The target is beta-phosphoglucomutase, with the sequence: MIKGLLFDLDGVIVDTAKYHYYAWKQIADELSIEFTLQDNERLKGVSRARSFQIILELGGRTMSEAEQEEYCEKKNQIYLDYINKMTEDEILPGVKPFLTDAKNKGYRIALGSASQNAQSILTLTNLKDYFDVIVDGKTVSAAKPNPEVFIKGANELGLKNEECIVFEDSVSGIEAAHHANMLAVGIGAEKDLPMADMHLDGFCLVTIEKIIGELK

The starting design was a 93-residue minibinder, with the sequence: MIKVFLLVVEIAGEKFYYVALEVNGKVIAVEVSEKKMKELFEKAKKGELKIEDYEGLKFVAKNKVDFLQKLKEGKLKLQPNSEPQKEFLELLK

Structure prediction before any mutation:
Amino acid sequence: MIKGLLFDLDGVIVDTAKYHYYAWKQIADELSIEFTLQDNERLKGVSRARSFQIILELGGRTMSEAEQEEYCEKKNQIYLDYINKMTEDEILPGVKPFLTDAKNKGYRIALGSASQNAQSILTLTNLKDYFDVIVDGKTVSAAKPNPEVFIKGANELGLKNEECIVFEDSVSGIEAAHHANMLAVGIGAEKDLPMADMHLDGFCLVTIEKIIGELK
Amino acid sequence: MIKVFLLVVEIAGEKFYYVALEVNGKVIAVEVSEKKMKELFEKAKKGELKIEDYEGLKFVAKNKVDFLQKLKEGKLKLQPNSEPQKEFLELLK
Repeated sequence: MIKGLLFDLDGVIVDTAKYHYYAWKQIADELSIEFTLQDNERLKGVSRARSFQIILELGGRTMSEAEQEEYCEKKNQIYLDYINKMTEDEILPGVKPFLTDAKNKGYRIALGSASQNAQSILTLTNLKDYFDVIVDGKTVSAAKPNPEVFIKGANELGLKNEECIVFEDSVSGIEAAHHANMLAVGIGAEKDLPMADMHLDGFCLVTIEKIIGELK
Repeated sequence: MIKVFLLVVEIAGEKFYYVALEVNGKVIAVEVSEKKMKELFEKAKKGELKIEDYEGLKFVAKNKVDFLQKLKEGKLKLQPNSEPQKEFLELLK
């Protein structure tokens, strides 16, 4: 019996992937490294430190660990400047009614995000009270497709892995769910997320009962 | 033919607002603000709704492209509801 719902943040709950791209694009431009929207797809679900290493690889560049940390902090500050202006308007359509319904029906809800800024984002969008548990980039040691983030979410909800389902928009995130022995609902097209156990275009007019019925 | 519905949904005492379409037997929807819904509803009462009133809506990415394409091709007929219709939500289950 499904009792727990585990959500990724970017591209599932809020439309913030663009701000990560804008921040990294600014860093890449300072370094004269070409960085496109397509390149940015490689950064989904990846830590800040690993994201910068990928950018350096694109430019054939190397840096000391200290310099890498400086650029990562600079990226974080640029990103924070964007997200500090965000409001409820950045919540993806249908998310609030879906979470409201799930919480009213007694489902336990956790966030499982690589972002170190997840707490701030949920505060600024007034979504924090929907989540019983927030597992973020500050509390995990391994990135998706490692299942750590979702296993930790289930454990903190007091649930078995098999009692939880994951909502994700990335290949690495769906793989993380499967490594945790959890079913995964892909937010996106089957052609982009072929390994998901089912697919949604988003949460508009979707009920948890319909999702559970389709996962069988 | 494609039907357009203006929906009010109440969940746990809170109201949410949707624009929903039936397209090729599939229902797609976007949540809108109460303000946007009031604007659409008033235009519907006056018979003044136009395709442009829907162009700024953030449908899920894959459905947005198809929706806008069908509007431009004249394959959508706008039939806004002037009243909340809980019965439409029964069709989405």

The site combined two neighbouring parts of the target. One ran from the loop at Pro93 and Gly94 into a helix bearing Lys96, Pro97, Thr100, Asp101 and Asn104. The other was a loop presenting Asp201, Gly202, Cys204 and Leu205. The starting binder laid its sheet across the first part, with Ile11 and Phe16 against the helix and Glu31 at the helix's start. Its Tyr18 spanned the two parts, and its Val60 rested on the second. All structures and binding effects described here were predicted by computation, and none was measured. Each round altered the best design up to that point, called the template.

Round 1 made the change I11F, and the result was expected to be a weaker binder. Ile11, on the binder's first strand, had nestled against the target's Pro97, Thr100 and Asp101. With phenylalanine there, the binder could not be placed reliably on the target. A rigid ring may have been too bulky for that spot.

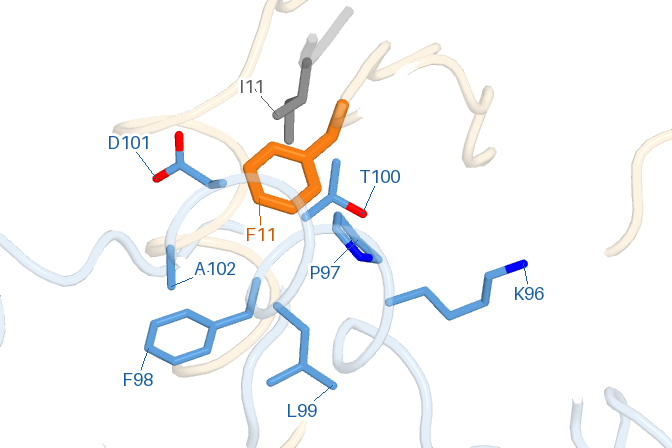
I11F is laid onto the earlier pose near target Pro97, Thr100 and Asp101, with the old side chain in gray, the new one in orange and target residues in blue. These views use one predicted model apiece and draw its polar contacts as dashes; the text follows the consensus of the predictions, so the two can differ.

Round 2 paired A12S with F16L and gave a weaker predicted binder. In the template, the binder's Ala12 touched target Asn104 from a loop, and Phe16, on the second strand, covered target Lys96, Pro97 and Thr100. No dependable binding arrangement emerged for the variant. Leucine lacks the flat face that an aromatic ring offers to proline, which may have mattered, but the two changes could not be separated.

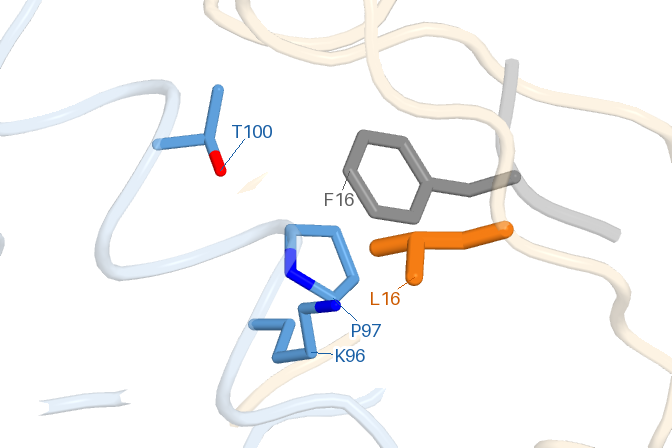
F16L is overlaid on the earlier pose beside target Lys96, Pro97 and Thr100.

In round 3, F16R and E31F together were expected to weaken binding. Glu31, on the binder's third strand, had lain against target Pro93, Gly94 and Pro97 and formed a hydrogen bond to the Gly94 backbone. Phenylalanine's side chain cannot make that bond, and arginine at position 16 replaced a nonpolar ring with a flexible, charged group. Either could have contributed, and the variant's position on the target was too uncertain to show new contacts.

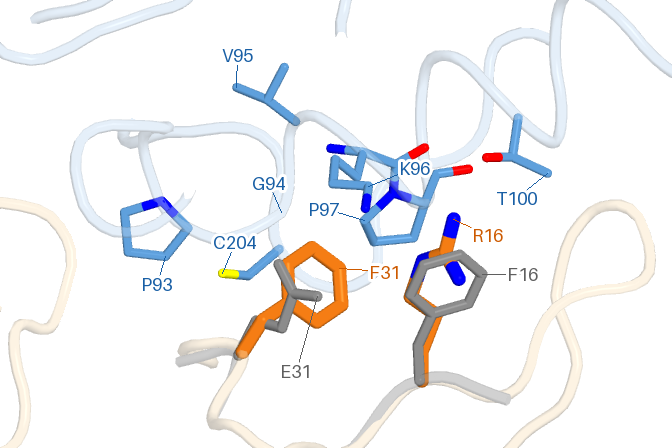
E31F and F16R are superimposed on the earlier pose, with target Pro93, Gly94, Lys96, Pro97 and Thr100.

Round 4 introduced K62I, which was expected to make a far stronger binder. Lys62, in a binder loop, had formed a salt bridge with target Asp192 but also sat near the like charge of target Lys191. Isoleucine had neither interaction and only grazed target Cys204 and Leu205. Elsewhere, binder Lys58 gained a salt bridge to target Asp15, binder Val60 reached Cys204, and binder Lys70 formed a hydrogen bond to the Leu205 backbone, while binder Ala29 lost contact with Leu205. The benefit probably came less from isoleucine's own packing than from letting the surrounding region settle differently. This design became the template.

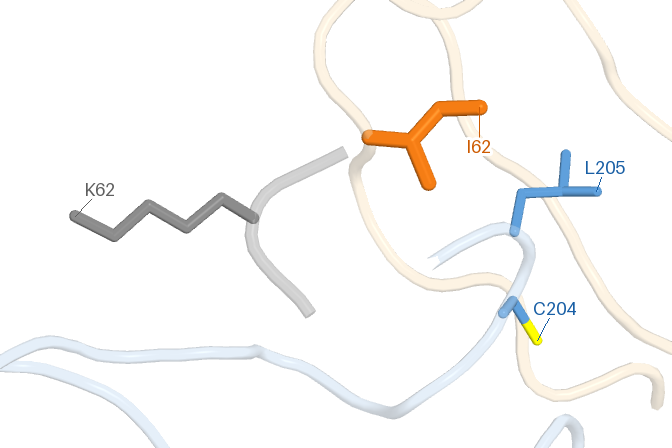
K62I is shown near target Cys204 and Leu205, with the old binder laid onto the new pose.

Round 5 combined E31S, V60I and A61D, and the prediction was a weaker binder than the new template. Binder Ser31 kept the hydrogen bond to target Gly94 but lost glutamate's packing around it. In the binder's loop, Ile60 added contact with target Gly202, while Asp61 brought a negative charge close to target Asp201. Lost packing and charge repulsion were both plausible costs, although neither was isolated here.

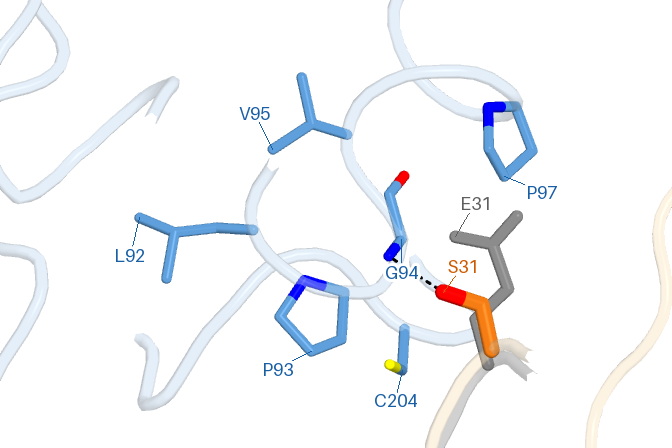
E31S is shown with target Pro93, Gly94, Pro97 and Cys204.

F67K, in round 6, was expected to give a much weaker binder. Phe67, on the binder's second helix, had rested against target Leu205. Lysine found no lasting partner on the target, the binder shifted, and its Lys70 lost the hydrogen bond to the Leu205 backbone. A charged side chain seemed a poor replacement for a nonpolar one beside this leucine.

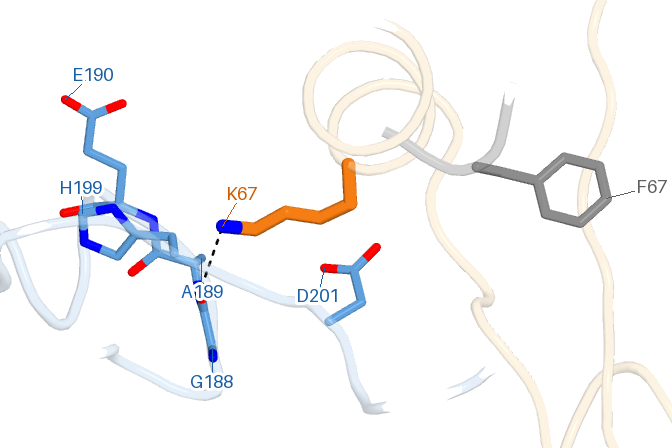
F67K is shown with the old binder laid onto the new pose, near target Glu190, His199 and Asp201.

Round 7 tried I11M, and predicted binding fell sharply. The binder's Met11 still reached target Pro97 and Asp101 but no longer met Thr100, and a contact gained between binder Tyr18 and Pro97 did not compensate. Taken with round 1, this suggested that the position suited isoleucine's compact, branched shape, and that being hydrophobic was not enough.

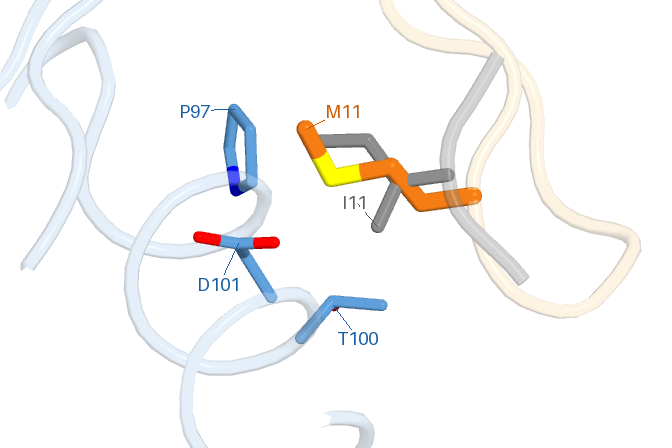
I11M is shown against target Pro97, Thr100 and Asp101.

Round 8 made A12Y and F16Q, yielding what was expected to be a far weaker binder. The template's contacts at these positions, with target Asn104 and with Lys96, Pro97 and Thr100, could not be followed into the variant because its modelled complex was unreliable. As in rounds 2 and 3, the binder had lost the Phe16 ring, though again alongside another change.

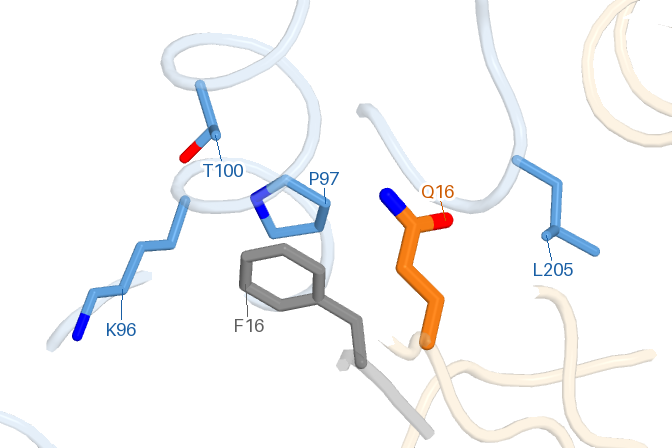
F16Q is placed on the earlier pose among target Lys96, Pro97, Thr100 and Leu205.

With I62Y in round 9, the design was expected to bind more weakly. Binder Tyr62 pressed against target Leu205, whereas isoleucine had only brushed that residue and Cys204. The contacts alone did not explain the loss, but they showed that firmer contact at this position need not improve the prediction.

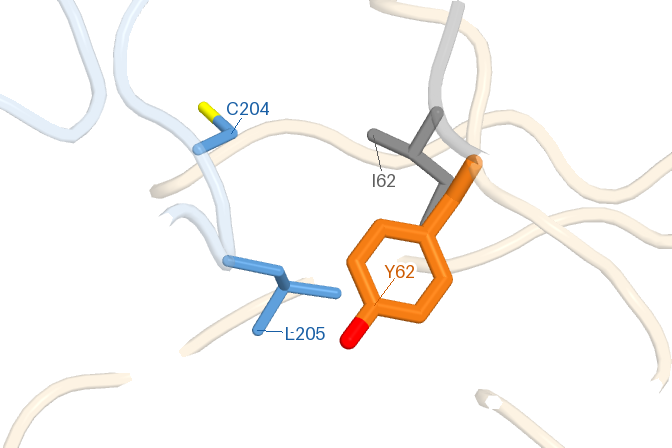
I62Y is shown beside target Cys204 and Leu205.

Round 10 brought M37A and F41A, and the expected result was a weaker binder. Both positions lay on the binder's first helix, and neither made persistent contact with the target before or after. Removing two large nonpolar side chains may have loosened the binder's own fold, since direct contacts offered no explanation.

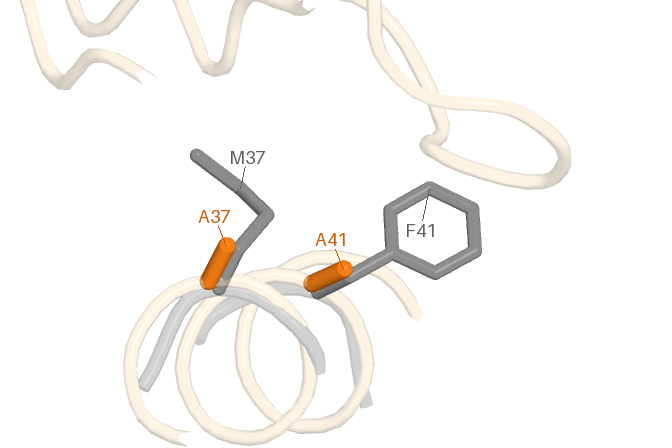
M37A and F41A are shown on the binder, with no target residue near enough to be drawn.

In round 11, V60K with L68V was predicted to weaken binding. Binder Val60 had touched target Asp201 and Cys204, and lysine retained only Asp201, forming no salt bridge despite the opposite charges. Position 68, on the binder's second helix, had no stable target contact in either form. The cost could have come from losing Cys204 or from altered packing within the binder.

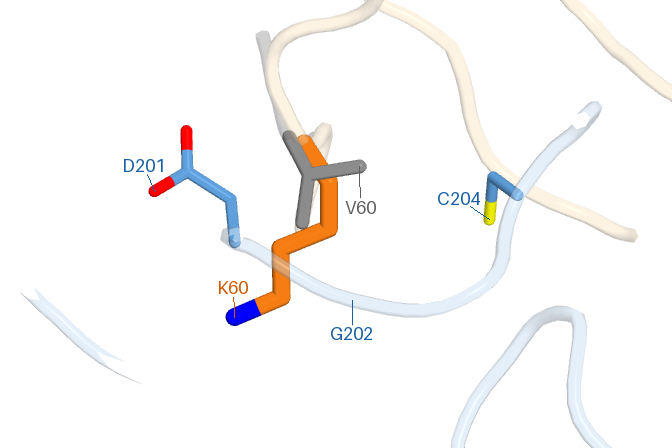
V60K is shown with target Asp201, Gly202 and Cys204.

Round 12 tested A12Y alone, and expected binding was essentially unchanged. The binder's Tyr12 touched target Asn104 as alanine had, so this loop position appeared to accept a large side chain without profiting from it. That pointed to F16Q as the likely source of the loss in round 8. The template kept Ala12.

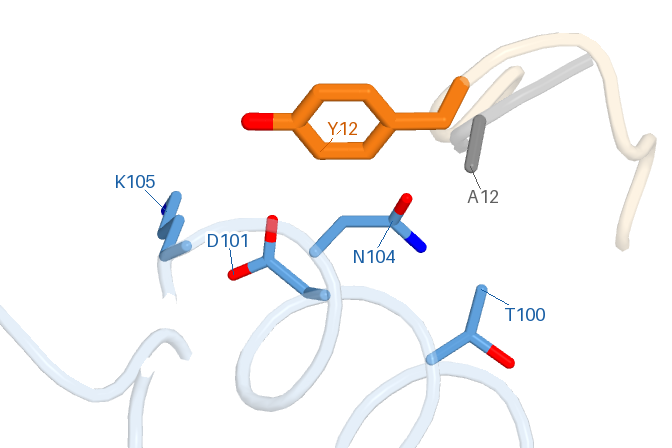
A12Y is shown near target Thr100, Asp101, Asn104 and Lys105.

Round 13 joined V9E to V60D, and the variant was expected to be a stronger binder. On the binder's first strand, Val9 had made only glancing contact with target Leu205, and glutamate lightly touched Pro97 as well. Binder Asp60 lay against target Asp201, Gly202 and Cys204 and formed a hydrogen bond to the Cys204 backbone, while the backbone of binder Ala61 gained one to Asp201. These bonds may have outweighed the loss of the binder's Lys58 salt bridge and Lys70 hydrogen bond, but neither change could be credited alone. Both were carried into the template.

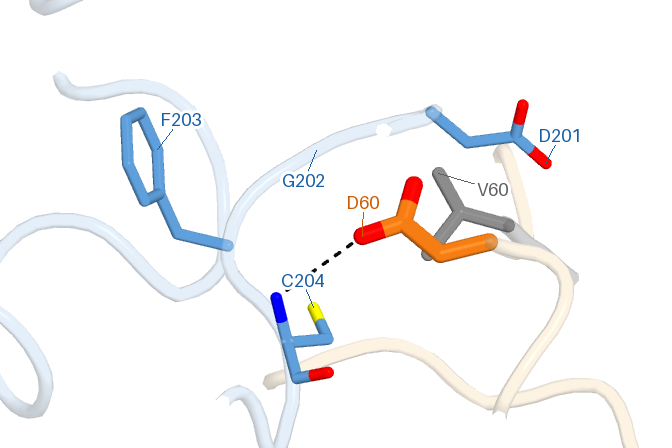
V60D is shown along the target loop from Asp201 to Cys204.

Round 14 made E31S by itself, producing a weaker predicted binder. The binder's Ser31 preserved the hydrogen bond to target Gly94 and the contact with Pro93, but it no longer packed against Gly94 or Pro97. Glutamate's advantage therefore seemed to lie in its longer side chain, which could cover the start of the target helix while making the same bond.

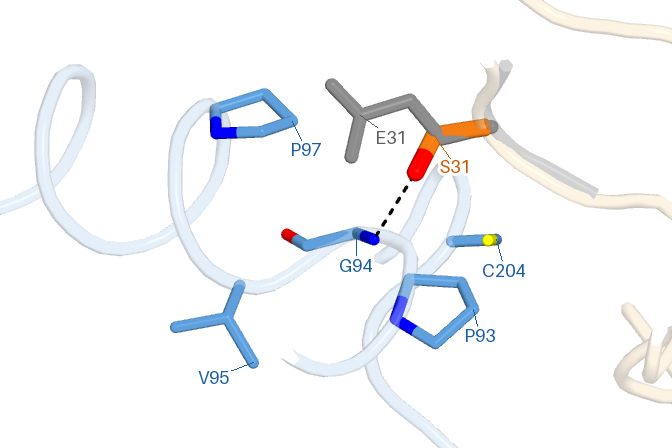
E31S is shown next to target Pro93, Gly94, Val95 and Pro97.

Round 15 combined V30A, D60V and F67M, and a stronger binder was expected. Shortening binder Val30, on the third strand, removed its contact with target Pro93. Valine at position 60 kept the packing against target Asp201, Gly202 and Cys204 but gave up aspartate's hydrogen bond, and binder Met67 touched target Leu205 more lightly than phenylalanine had. Binder Lys58 regained its salt bridge with target Asp15, though near the like charge of target Lys18, and binder Glu31 lost its packing against Gly94. With so much contact lost at the changed positions, the reason for the improvement was unclear. All three changes were kept.

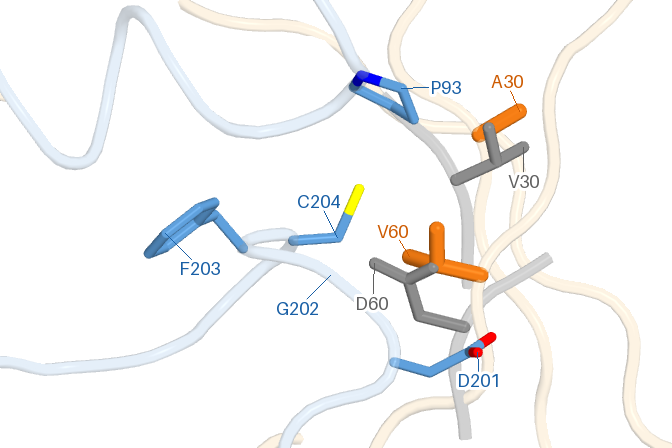
D60V and V30A are shown with target Pro93, Asp201, Gly202 and Cys204.

The round 15 design was the best overall and was expected to be a far stronger binder than the start, from which it differed by V9E, V30A, K62I and F67M. Its interface was predicted with confidence, and its sequence was: MIKVFLLVEEIAGEKFYYVALEVNGKVIAAEVSEKKMKELFEKAKKGELKIEDYEGLKFVAINKVDMLQKLKEGKLKLQPNSEPQKEFLELLK

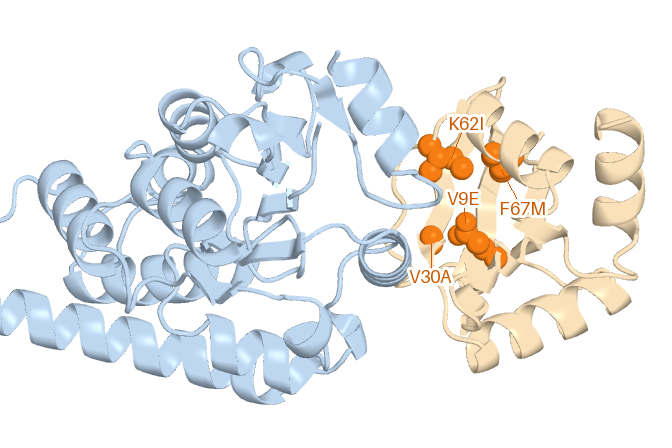
The whole final complex is shown with the target in pale blue, the binder in pale orange and the side chains that differ from the start as orange spheres.

Against this target, the predictions favored a sheet fitted closely around Pro97. On the binder, that meant a branched isoleucine at position 11, a phenylalanine at 16, and a glutamate at 31 long enough to pack against target Pro93 and Pro97 while bonding to the Gly94 backbone. Binder position 12 accepted either alanine or tyrosine.

Along the target loop from Asp201 to Leu205, they favored largely nonpolar cover, supplied in the best design by the binder's Tyr18, Val60, Ile62 and Leu76, with a backbone hydrogen bond from Ala61. Isoleucine at 62 had the clearest support, ranking above both lysine and tyrosine. Improved designs carried valine or aspartate at 60, and phenylalanine or methionine at 67. Salt bridges completed the modelled interface, from binder Lys58 to target Asp15 and Glu90, and from binder Asp66 to target Lys210.

The predictions argued against longer or bulkier side chains at binder position 11, serine at 31, and lysine at 62 or 67. With less certainty, because those changes came in combination, they also disfavored removing the ring at 16, placing lysine at 60 or aspartate at 61, and trimming the large nonpolar residues of the binder's first helix.